Changing a nanobody's interface with an Hfq-related protein

The surface covered by this nanobody spanned one side of a helix, several strands and the adjoining loops of an Hfq-related domain-containing protein from Nostocales. It mixed exposed hydrophobic side chains with polar and charged ones. Nothing here was measured: all structures and outcomes were predicted by computation.

Target sequence: MLTTEFDTSLPSIRQVQTLIKQTAVVEFKLLTGDLLTGRVIWQDPNCVCIVDENSQQTTVWKQAIAYIKSVNS

Starting nanobody sequence: QVQLQESGGGLVQPGGSLRLSCAASGSISDDYVVGWYRQVPGKERELVATIFPDDGTTFADSARGRFTISRGNAKNTVYLQMNNLKPEDTAVYYCWSIRTWGYPEETWGQGTQVTVSS

A model of the two together, with the target as the first chain:
Amino acid sequence: MLTTEFDTSLPSIRQVQTLIKQTAVVEFKLLTGDLLTGRVIWQDPNCVCIVDENSQQTTVWKQAIAYIKSVNS
Amino acid sequence: QVQLQESGGGLVQPGGSLRLSCAASGSISDDYVVGWYRQVPGKERELVATIFPDDGTTFADSARGRFTISRGNAKNTVYLQMNNLKPEDTAVYYCWSIRTWGYPEETWGQGTQVTVSS
Repeated sequence: MLTTEFDTSLPSIRQVQTLIKQTAVVEFKLLTGDLLTGRVIWQDPNCVCIVDENSQQTTVWKQAIAYIKSVNS
Repeated sequence: QVQLQESGGGLVQPGGSLRLSCAASGSISDDYVVGWYRQVPGKERELVATIFPDDGTTFADSARGRFTISRGNAKNTVYLQMNNLKPEDTAVYYCWSIRTWGYPEETWGQGTQVTVSS
């Protein structure tokens, strides 16, 4: 069992939380090569959950993410 | 743990309107996303509308243009305004919330029946 501390002082955690609060559309590039686009509805130590335009939710393990970026910057 | 209680369901004719309310027993801080699911018997729950901490909203395609979601001044209440209702909107509607960081925990209401029938 992994025990993972959720460190709210990390800029990466704060950045994702800001994106959630602002209902930002975010692109997630996965290590599989897939590109997911949606709004983040929550994050925990290991995962983010994204809702797309069809209200379908996808939970993504953070270790599988190559990068994120805001759409229409 | 926050407890959620829905109200406002009922029987309405096609083209009519209903306003559902979701009251939280505790404070809904700006760390929560709140939304509405609906469930037709024999089918899985469908996310219909979501309101984010900055009052941004999202909607399923089936709700687009007909439903709105808003937050009450007391911060413990979320409303789903449903207009131009169709028989396909008949379902049990559930208020739902999730804490957006740390160790997210889902909370579900008990459900309120909406029936659209002539």

Residues are numbered sequentially along each chain, not by an antibody scheme. At the start, Asp31 in the binder's first binding loop, CDR1, formed a salt bridge with target Lys21. CDR2 lay against target Ile20 to Thr23, Arg39 and Ile41, while CDR3 reached from Trp42 to Gln17 and Phe6. The framework met target Ser55 and Gln57. Each variant was built on the current lead, the best design up to that point, and compared with it.

Changing proline 104 to leucine in CDR3 likely left complex formation about the same, according to the prediction. Proline had rested against target Trp42, Gln43 and Asp44, whereas leucine met only Trp42. The wider contact seemed dispensable in this setting, but with nothing gained, the starting design remained the current lead.

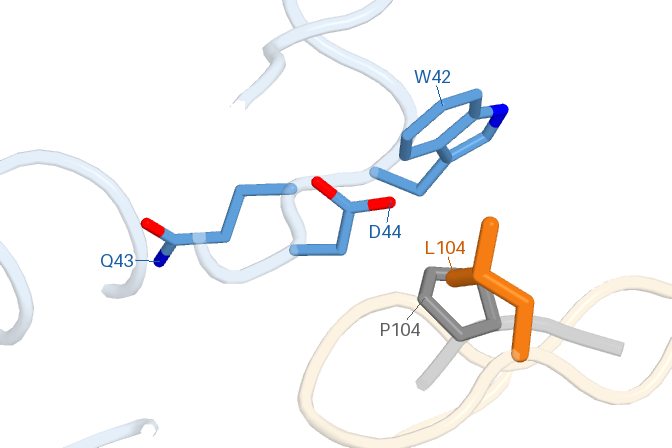
Proline 104 to leucine, with the old side chain in gray, the new one in orange, and target Trp42, Gln43 and Asp44 in blue. These views use one predicted model apiece and draw its polar contacts as dashes; some don't hold up in repeat predictions, and the text doesn't count them.

For proline 53 to valine in CDR2, the model expected binding to fall. Proline had leaned on target Lys21, and valine could not be placed reliably. Because its ring restricts the backbone, proline may have helped hold the loop in shape. The change was dropped.

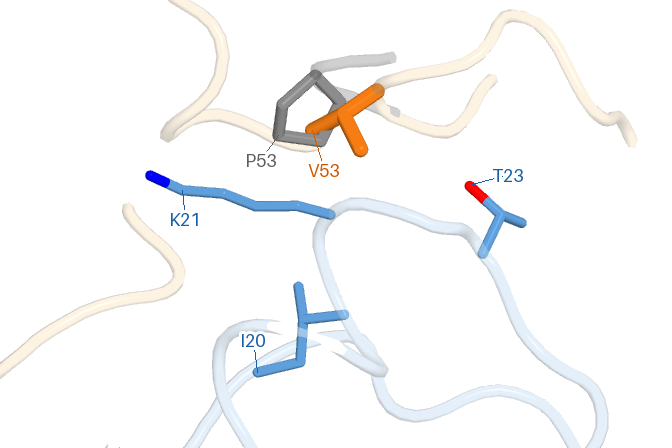
Proline 53 to valine, beside target Ile20, Lys21 and Thr23.

With glycine 102 changed to methionine in CDR3, the binder was predicted to hold the target about as tightly as the current lead did. Glycine's backbone hydrogen bond to the backbone of target Gln43 gave way to methionine packing against target Phe6. The loss and gain may have balanced, and glycine stayed.

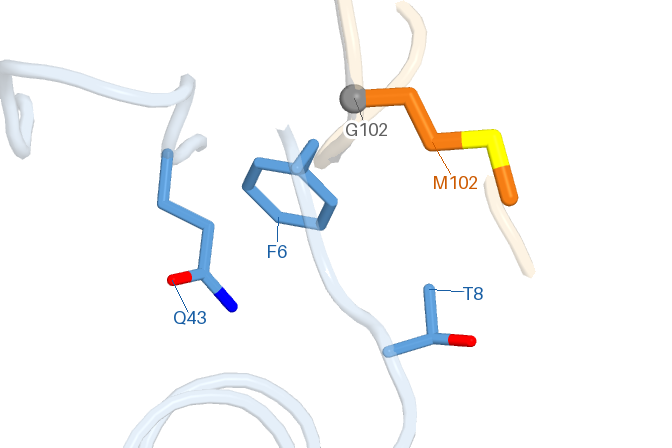
Glycine 102 to methionine, near target Phe6, Thr8 and Gln43.

Predicted affinity was lower for a variant with two CDR3 changes, threonine 100 to lysine and proline 104 to lysine. Threonine had hydrogen-bonded to target Gln17, touched Ile20 and paired its backbone with that of Gln43, while proline had covered target Trp42 to Asp44. Neither lysine had a dependable modelled position. Long, charged side chains may have suited this partly hydrophobic patch poorly, but neither could be blamed alone, and both were discarded.

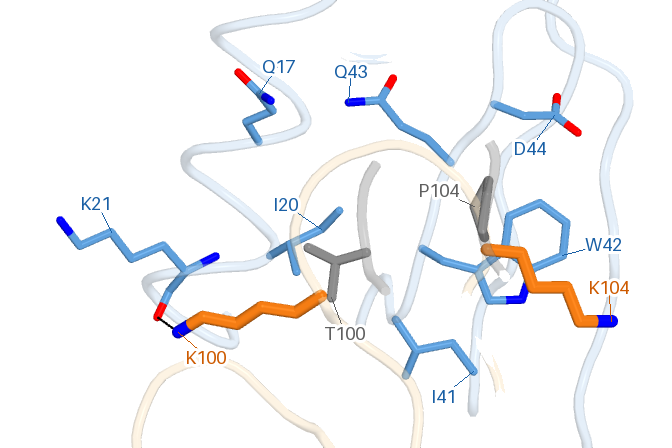
Threonine 100 and proline 104 each to lysine, with target residues including Gln17, Ile20, Trp42 and Gln43.

Threonine 58 to serine in CDR2 was computed to be roughly affinity-neutral. Without threonine's methyl group, the residue left target Arg39 and found no lasting partner. Elsewhere, binder Phe52 lost target Ile20, binder Trp101 lost target Ile13, and binder Tyr103 lost its hydrogen bond to the backbone of target Thr4. The contacts did not explain why this cost so little. Serine was not adopted.

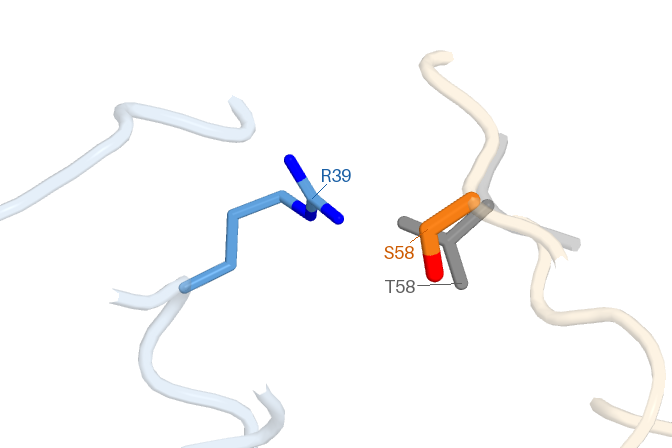
Threonine 58 to serine, next to target Arg39.

Modelled engagement of the target persisted almost unchanged with phenylalanine 59 changed to proline in CDR2. Phenylalanine had only grazed target Glu53 and Ser55, and proline grazed Ser55 alone, so there was probably little to lose. The current lead stood.

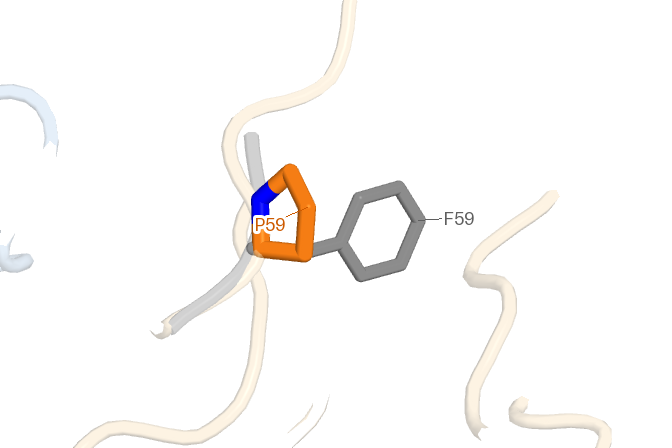
Phenylalanine 59 to proline, with no target residue close enough to be drawn.

Phenylalanine 59 to tyrosine was likewise predicted to leave complex formation largely unaffected. Despite its added hydroxyl, the ring still just brushed target Glu53 and Ser55. A backbone hydrogen bond between binder Asp54 and target Lys21 disappeared without evident penalty. Tyrosine was not kept.

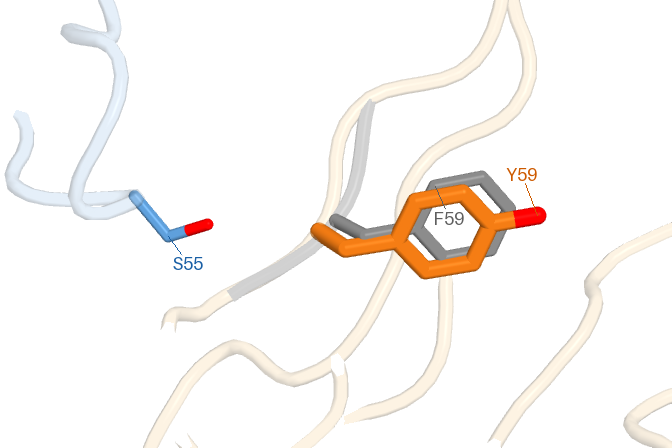
Phenylalanine 59 to tyrosine, near target Ser55.

For phenylalanine 52 to aspartate in CDR2, the model expected binding to fall sharply. The ring had lain across target Ile20, Thr23 and Ile41, bridging helix and strand, whereas aspartate's placement was uncertain. A short carboxylate presumably could not cover the two isoleucines and would have been costly to shield from water. The variant was rejected.

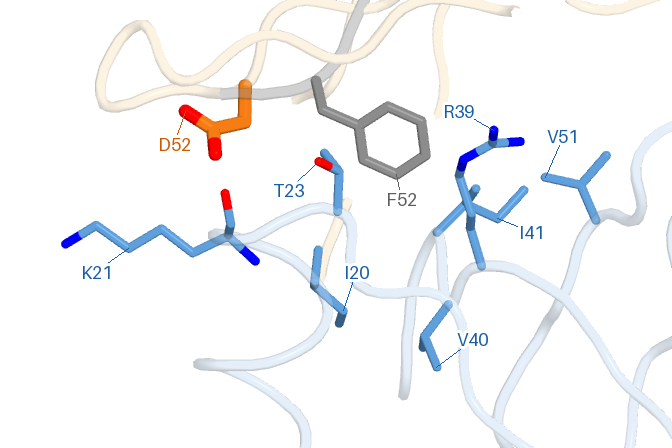
Phenylalanine 52 to aspartate, among target residues including Ile20, Thr23, Arg39 and Ile41.

After a change of phenylalanine 59 to leucine, predicted binding was much like that of the current lead. Leucine skimmed target Glu53, Asn54 and Ser55, and binder Phe52 lost contact with target Ile20. Position 59 seemed too peripheral for its side chain to matter much, and it was left as it was.

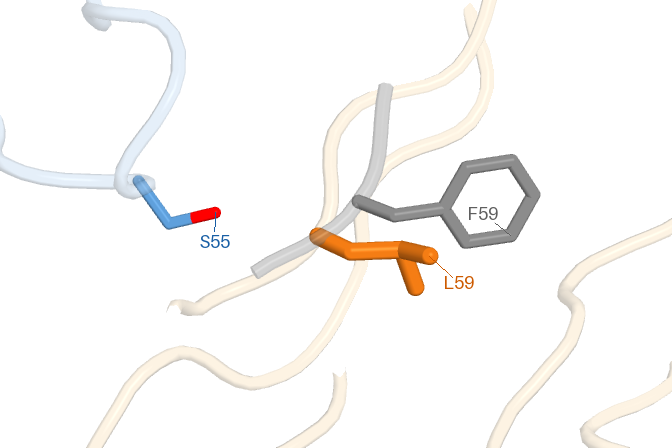
Phenylalanine 59 to leucine, near target Ser55.

Computed affinity was lower when valine 33 was changed to alanine in CDR1. Valine had made only faint contact with target Ile41, and alanine could not be positioned with confidence. So light a contact hardly explained the loss, though valine's branched side chain may also have supported the neighbouring loops. Valine was retained.

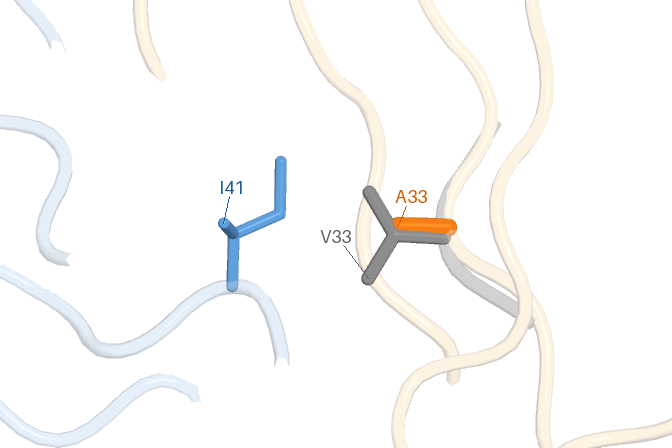
Valine 33 to alanine, facing target Ile41.

The prediction classed threonine 58 to valine as affinity-enhancing. Valine has nearly threonine's shape, with a methyl in place of the hydroxyl, and it rested against target Arg39 as threonine had. Binder Phe52 lost target Ile20, so the contacts offered no clear reason for the gain. A wholly nonpolar side chain may have been easier to bury against the target's strands. This variant became the current lead.

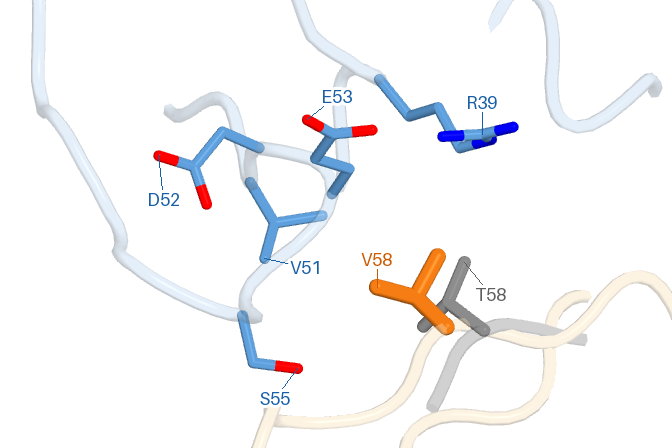
Threonine 58 to valine, with target Arg39, Val51, Asp52, Glu53 and Ser55.

Predicted engagement waned when phenylalanine 59 to tyrosine was combined with isoleucine 98 to methionine in CDR3. Tyrosine stayed at the fringe of target Glu53 to Ser55, and methionine met target Trp42 as isoleucine had. However, binder Pro104 lost that tryptophan, and binder Asp54 lost its backbone hydrogen bond to target Lys21. Tyrosine alone had been neutral on the earlier lead, which cast suspicion on the more flexible methionine without proving it responsible. Neither was carried forward.

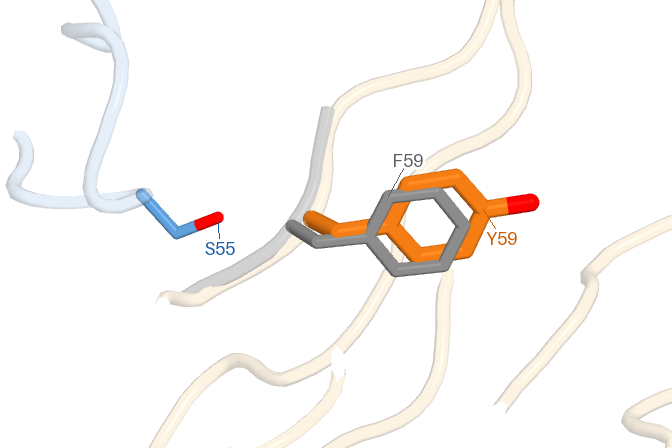
Phenylalanine 59 to tyrosine, shown with target Ser55.

Threonine 100 to isoleucine likely favored complex formation, by the model's estimate. Threonine's hydrogen bonds to target Gln17 and Gln43 were lost, and isoleucine lay against target Lys21 as well as Ile20. The effects spread: binder Phe52 regained target Ile20, binder Trp96 reached target Trp42, and binder Val58 moved from target Arg39 to Ser55, while binder Trp101 left target Phe6 and Thr8. Hydrophobic packing against the helix was apparently worth more than the polar bonds it replaced. Ile100 joined Val58 in the current lead.

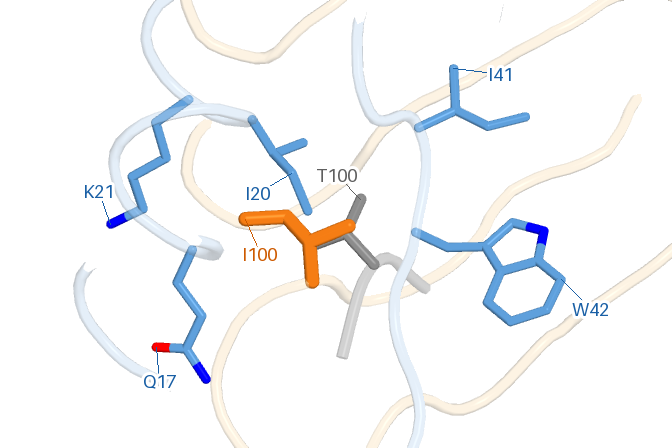
Threonine 100 to isoleucine, with target Gln17, Ile20, Lys21, Ile41 and Trp42.

For arginine 99 to tyrosine in CDR3, the model expected binding to hold. Neither side chain kept up any contact with the target, which probably explained why removing a charge mattered so little. Binder Pro104 picked up a contact with target Gln43, but the current lead was not replaced.

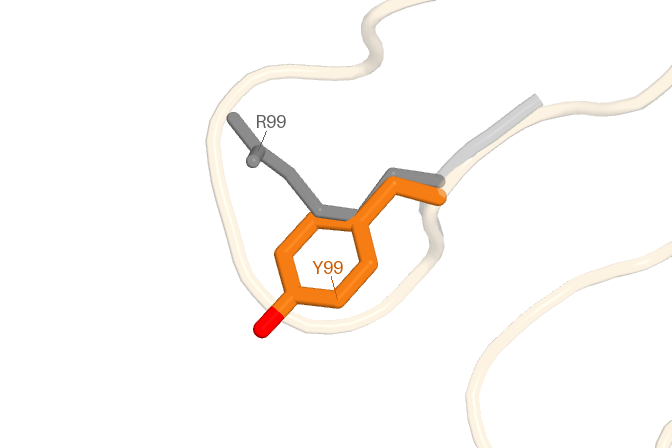
Arginine 99 to tyrosine, with no target residue near enough to be shown.

With arginine 99 to tyrosine and tryptophan 101 to glycine together in CDR3, the binder was predicted to grip the target more tightly. Tyrosine again had no stable partner. Tryptophan had been lying against target Gln17 and Lys21, whereas glycine hydrogen-bonded to Gln17 through its backbone. Binder Val58 gained target Val51, and framework Leu47 traded its packing against target Ser55 for a backbone hydrogen bond, as framework Ala60 lost its own bond to that serine.

Since tyrosine alone had made little difference, glycine was the probable source of the gain, perhaps by letting the loop settle closer to the helix. Whether it needed the tyrosine was untested. Both changes entered the current lead.

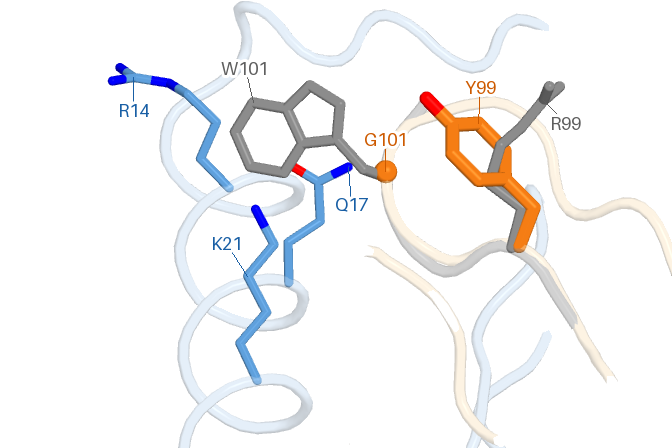
Tryptophan 101 to glycine and arginine 99 to tyrosine, with target Arg14, Gln17 and Lys21.

When glycine 102 to methionine was tried on this lead, predicted affinity was far lower. Glycine had scarcely reached target Phe6, Thr8 and Gln17, while methionine pressed against all three and Ile13. Meanwhile, binder Phe52 exchanged target Ile20 and Ile41 for Val51, binder Pro53 shifted from target Lys21 to Thr23, and binder Val58 gained target Glu53. Bulk that the original CDR3 had tolerated now seemed to pull CDR2 out of place, showing how a change can depend on those made before it. Glycine stayed.

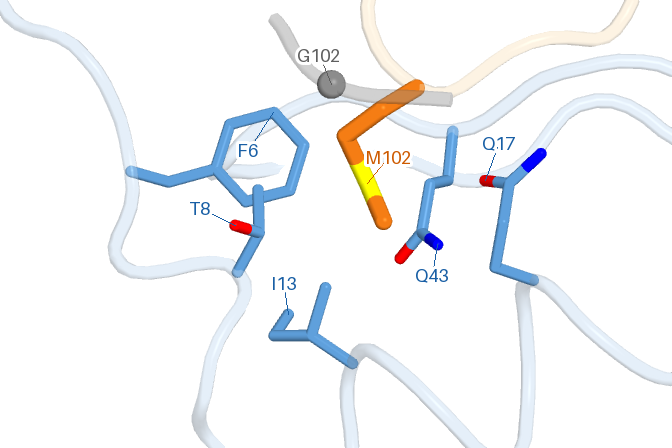
Glycine 102 to methionine, with target Phe6, Thr8, Ile13, Gln17 and Gln43.

Phenylalanine 52 to valine was computed to be strongly affinity-reducing. The ring had covered target Ile20, Thr23, Arg39 and Ile41, but valine reached only Lys21 and Thr23. Binder Val33 also lost target Ile41, binder Val58 returned to target Arg39, and the framework contacts around target Val51, Ser55 and Gln57 rearranged. Taken with the aspartate result, this suggested that the position needed breadth as well as hydrophobicity. The change was rejected.

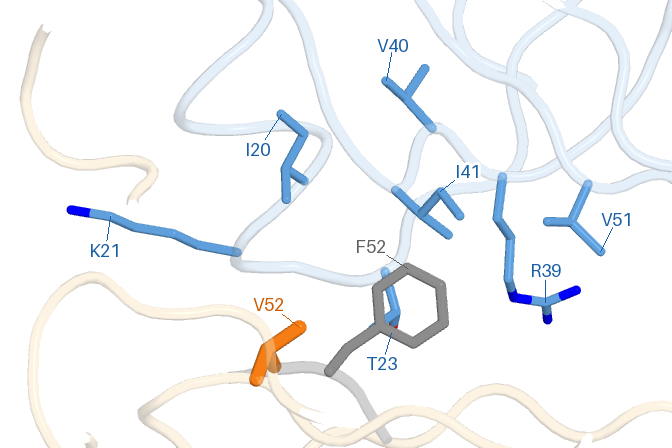
Phenylalanine 52 to valine, among target residues including Ile20, Lys21, Thr23, Arg39 and Ile41.

The best design overall carried threonine 58 to valine, arginine 99 to tyrosine, threonine 100 to isoleucine and tryptophan 101 to glycine. It was predicted to bind far better than the starting nanobody, and its interface was modelled with confidence.

Final nanobody sequence: QVQLQESGGGLVQPGGSLRLSCAASGSISDDYVVGWYRQVPGKERELVATIFPDDGTVFADSARGRFTISRGNAKNTVYLQMNNLKPEDTAVYYCWSIYIGGYPEETWGQGTQVTVSS

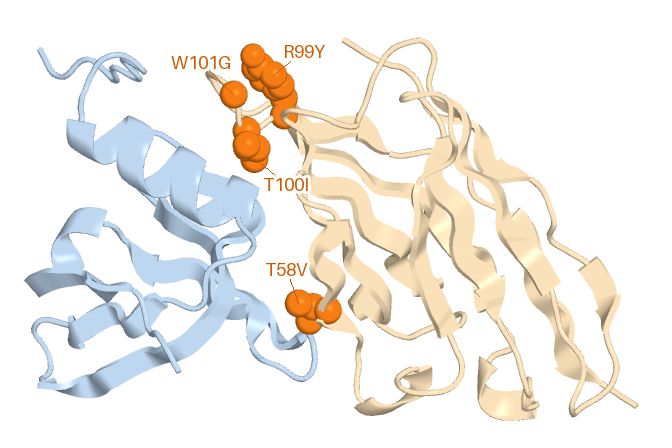
The whole final complex, with the target in pale blue, the binder in pale orange and the side chains that differ from the start as orange spheres.

The predictions favored a binder that covered target Ile20, Ile41 and Trp42 with nonpolar side chains: a broad aromatic ring at binder position 52 and isoleucine at 100, supported by Val33, Trp96 and Ile98. They preferred valine at 58, against target Val51 and Ser55, and proline at 53, which joined binder Asp31 and Asp54 around target Lys21. In the reshaped CDR3 they favored glycine at both 101 and 102, with the backbone of residues 100 and 101 hydrogen-bonding to target Gln17. Framework Tyr37, Leu47 and Arg64 added hydrogen bonds along target Glu53 to Gln57, though these residues were never varied.

Binder positions 59 and 99 tolerated the single changes tried. The predictions disfavored a small or charged residue at 52, alanine at 33, valine at 53, paired lysines at 100 and 104, and methionine at 98 alongside tyrosine at 59. They also weighed against bulk at 102 in the reshaped loop, where new local contacts came with the loss of CDR2's hold on the target's two isoleucines.